The target is the sulfurtransferase complex subunit TusB from Saccharospirillum.

Target sequence: MAFLTLTQPPTPRQLALFHVWLTSEDRLLLREDARVMIWQPNPTEAQGYIRESDAQALGGERHPDWALINDADWVEMTQQQHPVVTW

Starting antibody Fv, with heavy (H:) and light (L:) chains each numbered sequentially: VH: QVQLQQSGAELAKPGASVNLSCKASGYTFTDGVIHWVKQRPGQGLEWIGYILTDTGYSSYNQQFKDKATLTADKSSSTAYMQLSRLTYEDSSVYYCARLPGPGSEEKVKVLVWGTGTTVTVSS VL: DVLMTQIPLSLPVSLGDQASISCRSSQNLQYSNGNNSLEWYLQKPGQSPKLLIYKASNRLSGVPDRFSGSGSGTDFTLKISRVEAEDLGVYYCFQAFQEPFTFGSGTKLEIK

Predicted starting complex, target first:
């Protein structure tokens, strides 16, 4: 189970790589500029997440593909494994 | 009171540039997204783009990508839109707005449109 | 781009009439959870637009219950059960399902 943190919207090349490398067992967390992705369907097979505070900064709106996580959930996810990739 | 106060009317010549401001008050400026919308006289509304006020990231309607530049200044709680290489087609009222997002469960607390800025391009 | 087609473009009414405004999108605006990314705005003469309805059918707090939104997918309707003078203006539907976000062409509600 990979844990990917994305800080910018993916380029078409990065998205093609995600399509090949990510599965439904993987997790994708949106941070920083990548948070704009919550307004669109999750383009990957990975389970999509955003922190509550990050969603709130965008006015709380999100596509249902992106689940909210609280600080405890985020700590638990990161303690199970370090993030594999930050893009 | 939650407000988006926009700068006053602009009169410009073709080929010039103008910078429109949108000052936020009554809420935390970095908690949200500012959208910009164009309305030609007697016409409908066109979405220009948005800016994330905490990071400065912006996304544009392709029609406006080479026309509009969005910026934000956290210290003054002000968003800006620069319109470049003005033509007569750019004569419009321009709004900044806090809009709801796509159709998810939503607890939107600040939904407001700015007062609008009229831009007139005339020789 | 998602085209938003409003019908009619002009809707003359007498005060107290029912009014019905149609909005059709060129693409399905419904998410898998059933929510629709469709909003209705009213712009009164000389004013900025104001939100009335979000997610196709939810009235914003403070909007009178004579306003109702319905529909899903590609076909949406805004109804006003008894038109009052304060309801006159231009109504726009709006989608934020897919960039570029787009408004309908507008429906002017006006007195006969």
């Amino acid at each position: 189970m990979a844990f990917l943190t994305l800080t910018q919207p993916p380029t078409p090349r990065q998205l093609a790589l995600f399509h090949v490398w990510l599965t439904s067992e993987d997790r994708l967390l949106l941070r920083e500029d990548a948070r704009v992705m919550i307004w669109q369907p999750n383009p990957t097979e990975a389970q999509g997440y955003i922190r509550e505070s990050d969603a709130q900064a965008l006015g709380g709106e999100r596509h249902p593909d992106w689940a909210l996580i609280n600080d405890a959930d985020w700590v638990e996810m990161t303690q199970q494994q370090h993030p594999v990739v930050t893009w | 009171q939650v407000q988006l106060q926009q700068s006053g009317a602009e009169l410009a010549k073709p080929g010039a540039s103008v910078n429109l401001s949108c000052k936020a008050s009554g809420y935390t400026f970095t908690d949200g997204v500012i959208h910009w919308v164009k309305q030609r006289p007697g016409q409908g509304l066109e979405w220009i783009g948005y800016i994330l006020t905490d990071t400065g990231y912006s996304s544009y309607n392709q029609q406006f990508k080479d026309k509009a530049t969005l910026t934000a200044d956290k210290s003054s709680s002000t968003a800006y839109m620069q319109l470049s290489r003005l033509t007569y087609e750019d004569s419009s009222v321009y709004y900044c707005a806090r809009l709801p997002g796509p159709g998810s469960e939503e607890k939107v607390k600040v939904l407001v449109w700015g007062t609008g800025t009229t831009v007139t391009v005339s020789s | 781009d998602v085209l938003m087609t409003q019908i009619p473009l002009s809707l003359p009414v007498s005060l107290g009439d029912q009014a019905s405004i149609s909005c059709r999108s060129s693409q399905n605006l419904q998410y898998s959870n059933g929510n629709n990314s469709l909003e209705w705005y009213l712009q009164k003469p000389g004013q900025s637009p104001k939100l009335l309805i979000y997610k196709a059918s939810n009235r914003l707090s403070g909007v009178p219950d004579r306003f109702s939104g319905s529909g899903s997918g590609t076909d949406f309707t805004l109804k006003i059960s008894r038109v009052e003078a304060e309801d006159l203006g231009v109504y726009y539907c709006f989608q934020a399902f897919q960039e570029p976000f787009t408004f309908g062409s507008g429906t002017k509600l006006e007195i006969k």

All structures and binding effects described here are predicted by computation, not measured in a laboratory.

How does H:G103D/L:F101W compare with the starting design?

Result: It ranks higher and becomes the reference. L:W101, in CDR-L3, rests against target W39 as the phenylalanine did, and its larger ring may cover that aromatic side chain better. Neither glycine nor aspartate at H:103 holds a steady contact, and H:P102 leaves target W39. The gain cannot be assigned to either mutation alone.

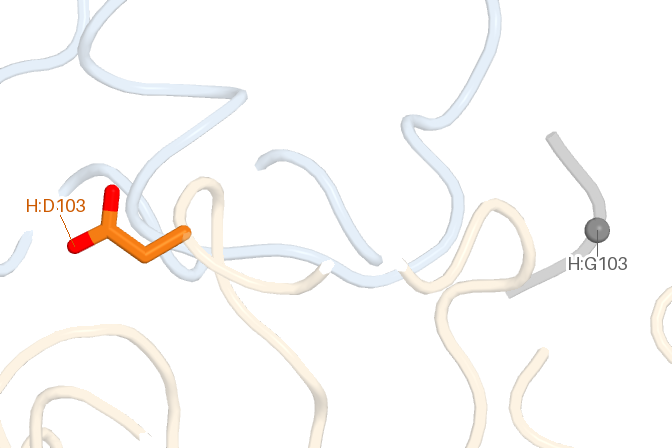
H:G103D, with no target residue near enough to draw; close-ups show the old side chain in gray, the new in orange and target residues in blue. The close-ups each come from a single predicted structure, whose polar contacts are dashed; the description keeps to bonds found in a majority of the models.

What happens with H:G32T/H:Y57P?

Result: The variant ranks far lower, and no reliable pose emerges. In the starting design, H:G32 makes a backbone hydrogen bond with target A57, and H:Y57 in CDR-H2 lies against target P9, D33 and V36. Proline removes that ring and constrains the backbone, while threonine adds bulk, so either could be responsible.

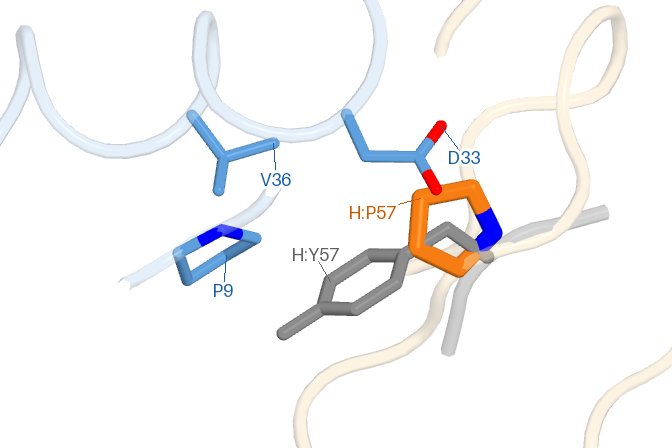
H:Y57P with target P9, D33 and V36.

What does H:L99Y do in CDR-H3?

Result: This mutation ranks higher and joins the reference. Leucine only grazes target L58, G59 and G60, whereas tyrosine settles against them. Glycines leave the backbone exposed, which probably suits a broad, flat ring. The gain comes despite the loss of the bond between H:G32 and target A57.

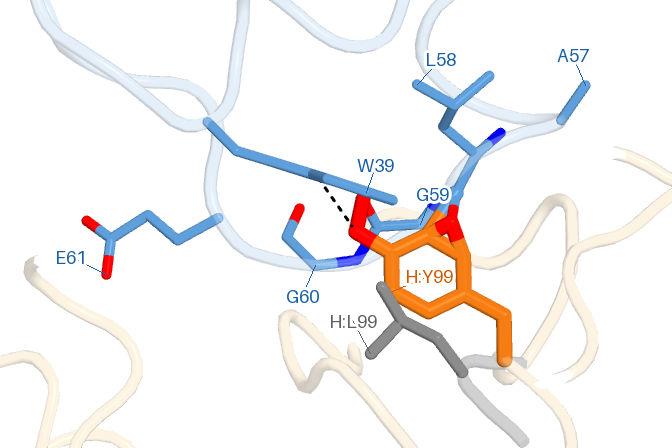
H:L99Y with target W39 and A57 through E61.

How does H:D31G/H:T55P/L:Y31L fare?

Result: It falls far below the reference. H:P55 touches target E32 and D33 but cannot donate threonine's hydrogen bond to D33. Nearby, H:D54 trades its salt bridge with target R35 for a backbone hydrogen bond. L:L31 keeps target E61 and P64 but loses H63, and H:31 remains marginal. The lost polar pairings and ring contact may all contribute.

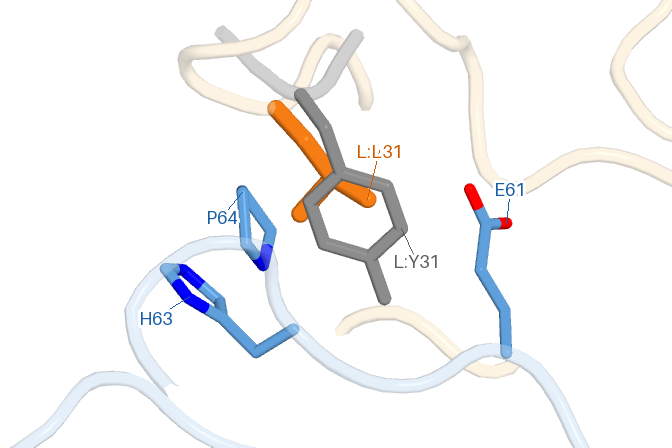
L:Y31L with target E61, H63 and P64.

Where does H:K107A/L:W101F rank?

Result: Far lower. Alanine gives up the lysine's contact with target E61, removing a positive charge beside an acid. L:F101 only skims target W39 and Q40, where tryptophan sat firmly against W39. Either loss is a plausible cause.

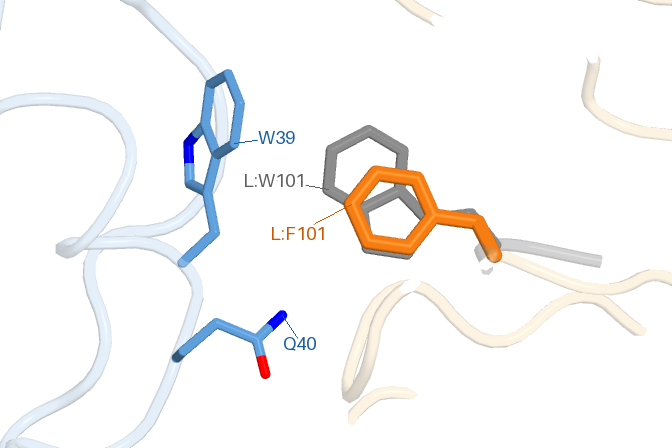
L:W101F with target W39 and Q40.

What is the effect of H:Y99H?

Result: Histidine ranks lower than tyrosine. It stays against target G59 and G60 and adds a hydrogen bond to the G60 backbone, but it no longer reaches L58. H:G32 also regains its bond to target A57. Coverage by the larger, less polar ring appears to matter more than these added bonds.

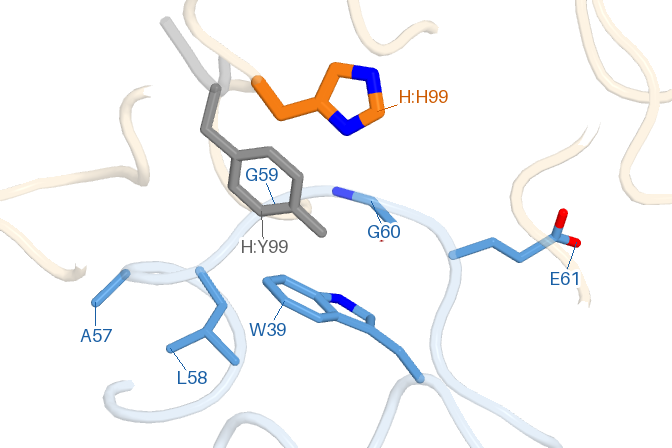
H:Y99H with target W39 and A57 through E61.

How does H:E106S/L:N33L/L:K55N compare?

Result: The ranking drops far below the reference. Leucine at L:33 loses asparagine's contact with target P64. L:55 remains at the fringe of target E61 but sheds a positive charge that may complement it, and H:106 has no steady contact either way. New hydrogen bonds from L:Y31 to target E61 and L:F97 to target Q40 do not compensate.

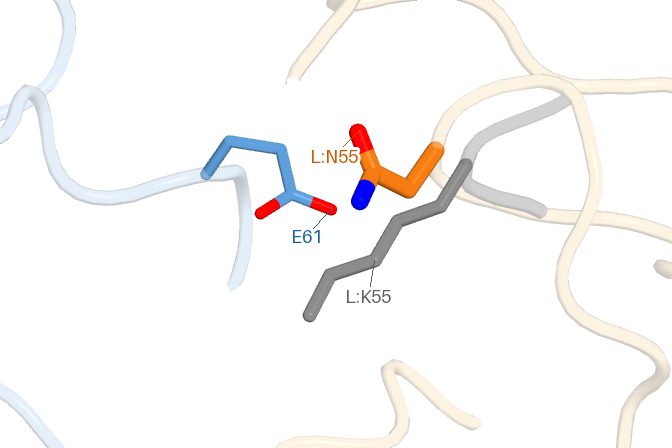
L:K55N with target E61.

What follows from L:N33Y/L:N35G/L:F97L?

Result: This variant ranks much lower. L:Y33 keeps target P64 and hydrogen-bonds to E61, L:L97 makes a backbone bond to target Q40, and L:K55 gains a salt bridge with target E61. However, glycine removes L:N35's hydrogen bond to that glutamate, and L:Y31 loses target H63 and P64. Disturbing the CDR-L1 fit may outweigh the new polar contacts.

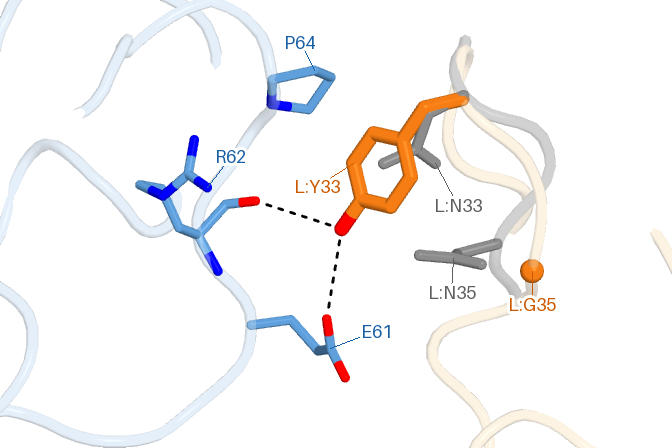
L:N33Y and L:N35G with target E61, R62 and P64.

How does H:Y57F/H:P100Y/H:V110G perform?

Result: It ranks higher, and all three mutations pass into the reference. H:F57 retains target P9, D33 and V36, so those contacts do not need the hydroxyl. H:Y100 brushes target G59 and G60, which proline did not, and H:110 stays out of contact.

CDR-H3 seems to resettle: H:Y99 loses target G59 but forms a backbone hydrogen bond with G60, and H:P102 meets target E61. The acidic L:E39 also comes close to that glutamate, a possible repulsion. No single mutation can be credited.

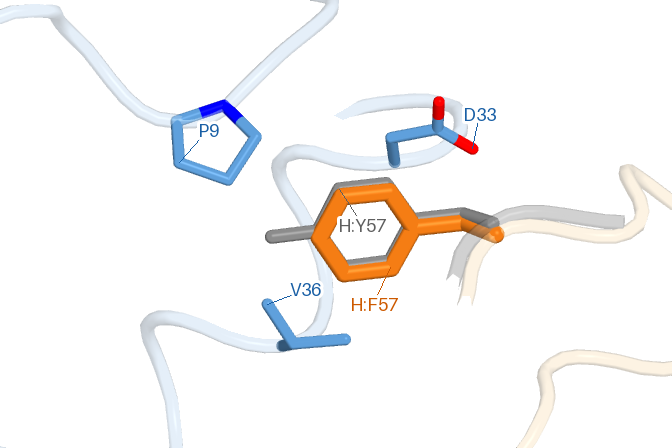
H:Y57F with target P9, D33 and V36.

What does H:G101R do?

Result: Arginine ranks far lower. Glycine lightly touches target G59 and G60, while arginine reaches target Q56 and hydrogen-bonds to its backbone. Meanwhile H:Y99 loses its backbone bond to target G60, and H:P102 leaves target E61. The loop probably needs glycine's small size or flexibility to hold its fit.

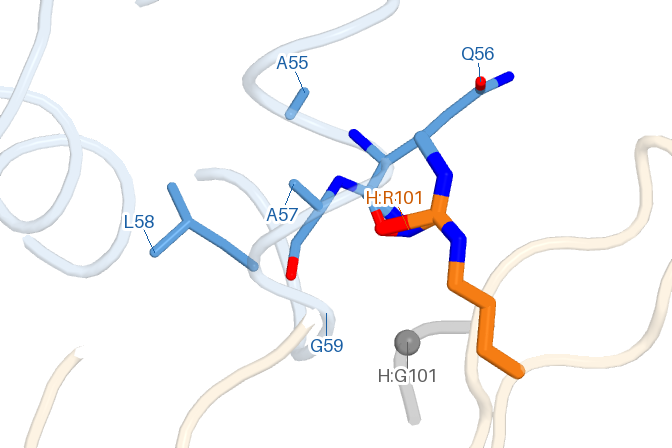
H:G101R with target A55 through G59.

Where does L:Y31L/L:E39D stand?

Result: It ranks lower than the reference. The shorter aspartate withdraws from target E61, which should ease repulsion, yet leucine at L:31 again loses target H63 while keeping E61 and P64. The likelier cause is the missing aromatic ring against that histidine, although this mutation is not tested alone.

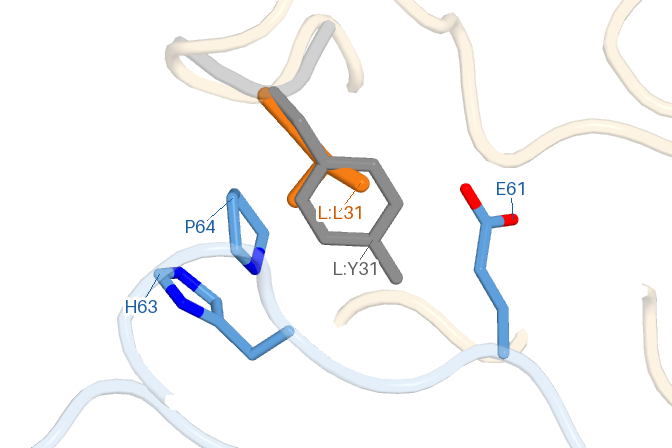
L:Y31L with target E61, H63 and P64.

What happens with H:Y99L/H:Y100G/L:W101F?

Result: A much lower ranking follows. H:L99 loses both the close fit and the backbone bond to target G60, H:G100 only grazes G60, and H:P102 leaves target E61. L:F101 still contacts target W39. The decline agrees with the earlier preference for tyrosine at H:99, though the other mutations may share in it.

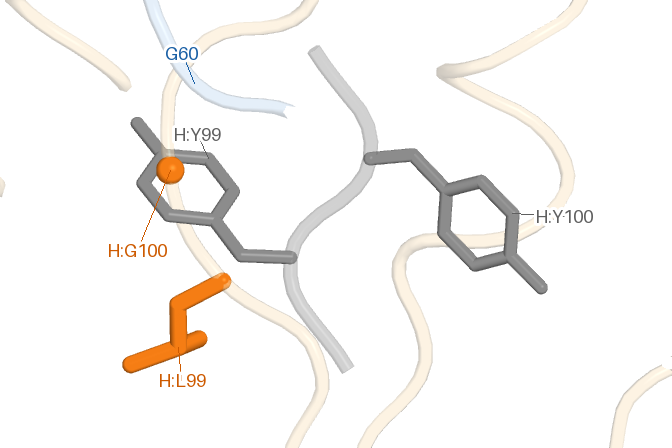
H:Y99L and H:Y100G with target G60.

How does H:L52M/L:F97D fare?

Result: It ranks far lower. Methionine keeps leucine's contact with target V36 and adds D33, while L:97 stays in slight contact with target W39 and now skims Q40. The contacts do not explain so large a drop, though a charge beside the tryptophan could be unfavorable.

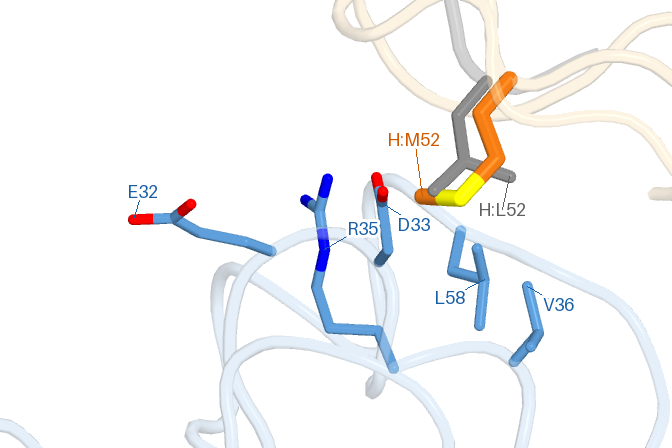
H:L52M with target E32, D33, R35, V36 and L58.

What is the effect of H:F57Y/H:P102S?

Result: The pair ranks lower. Tyrosine meets target P9, D33 and V36 just as phenylalanine does. Serine loses proline's contact with target E61, and H:Y99 gives up its backbone bond to target G60 while regaining G59. This suggests that proline helps shape CDR-H3, but a cost from the restored hydroxyl cannot be excluded.

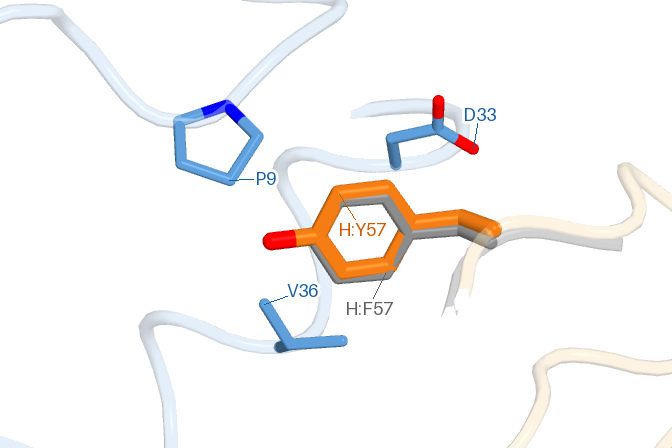
H:F57Y with target P9, D33 and V36.

How does H:F57A compare?

Result: Alanine ranks far below phenylalanine. It still touches target D33 but cannot reach P9 or V36. As the only mutation, it is good evidence that this nonpolar patch favors a large side chain.

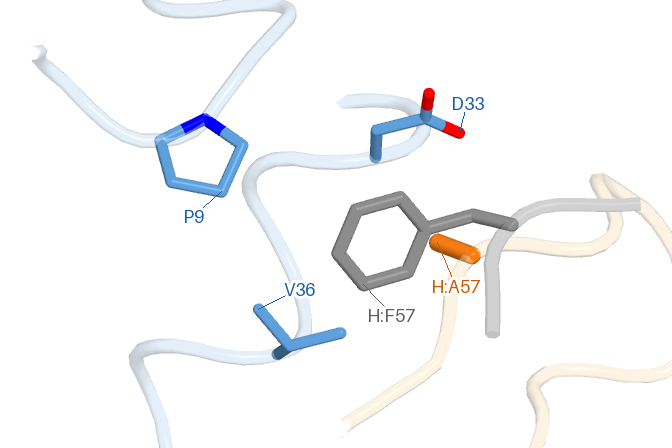
H:F57A with target P9, D33 and V36.

The best design overall carries H:Y57F/H:L99Y/H:P100Y/H:G103D/H:V110G/L:F101W. It ranks far higher than the start, and its interface is predicted with confidence.

Final sequence: VH: QVQLQQSGAELAKPGASVNLSCKASGYTFTDGVIHWVKQRPGQGLEWIGYILTDTGFSSYNQQFKDKATLTADKSSSTAYMQLSRLTYEDSSVYYCARYYGPDSEEKVKGLVWGTGTTVTVSS VL: DVLMTQIPLSLPVSLGDQASISCRSSQNLQYSNGNNSLEWYLQKPGQSPKLLIYKASNRLSGVPDRFSGSGSGTDFTLKISRVEAEDLGVYYCFQAFQEPWTFGSGTKLEIK

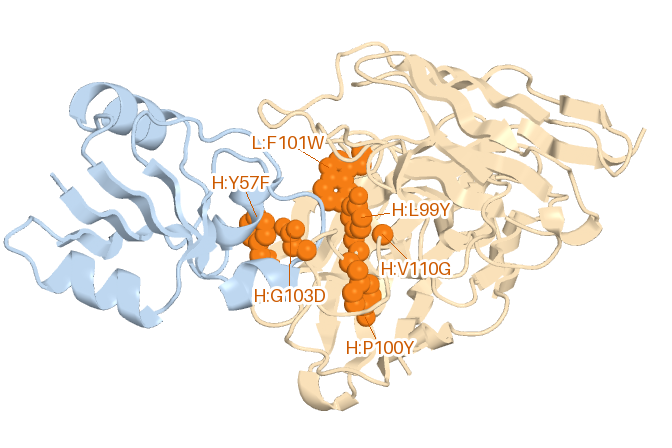
The whole final complex, with the target in pale blue, the binder in pale orange and side chains that differ from the start as orange spheres.

Against this target, the predictions favor aromatic and nonpolar cover for the helical surface around V36 and W39. A ring at H:57 spans target P9, D33 and V36, supported by H:Y50, H:L52 and H:V33, while L:W101 meets target W39. Beside this patch, H:D54 supplies an acid for target R35 and H:T55 a hydrogen bond for target D33.

Along the target loop from G59 to P64, the predictions favor tyrosine at H:99 and glycine at H:101, both supported by single mutations. Combined mutations suggest also keeping H:P102 against target E61, L:Y31 against target H63 and P64, and the small polar L:N33 and L:N35.

They disfavor shrinking the key rings or placing arginine at H:101 and, less certainly, putting proline at H:55 or H:57, placing an acid at L:97, or removing the lysines near target E61. Added hydrogen bonds repeatedly fail to make up for a lost fit elsewhere.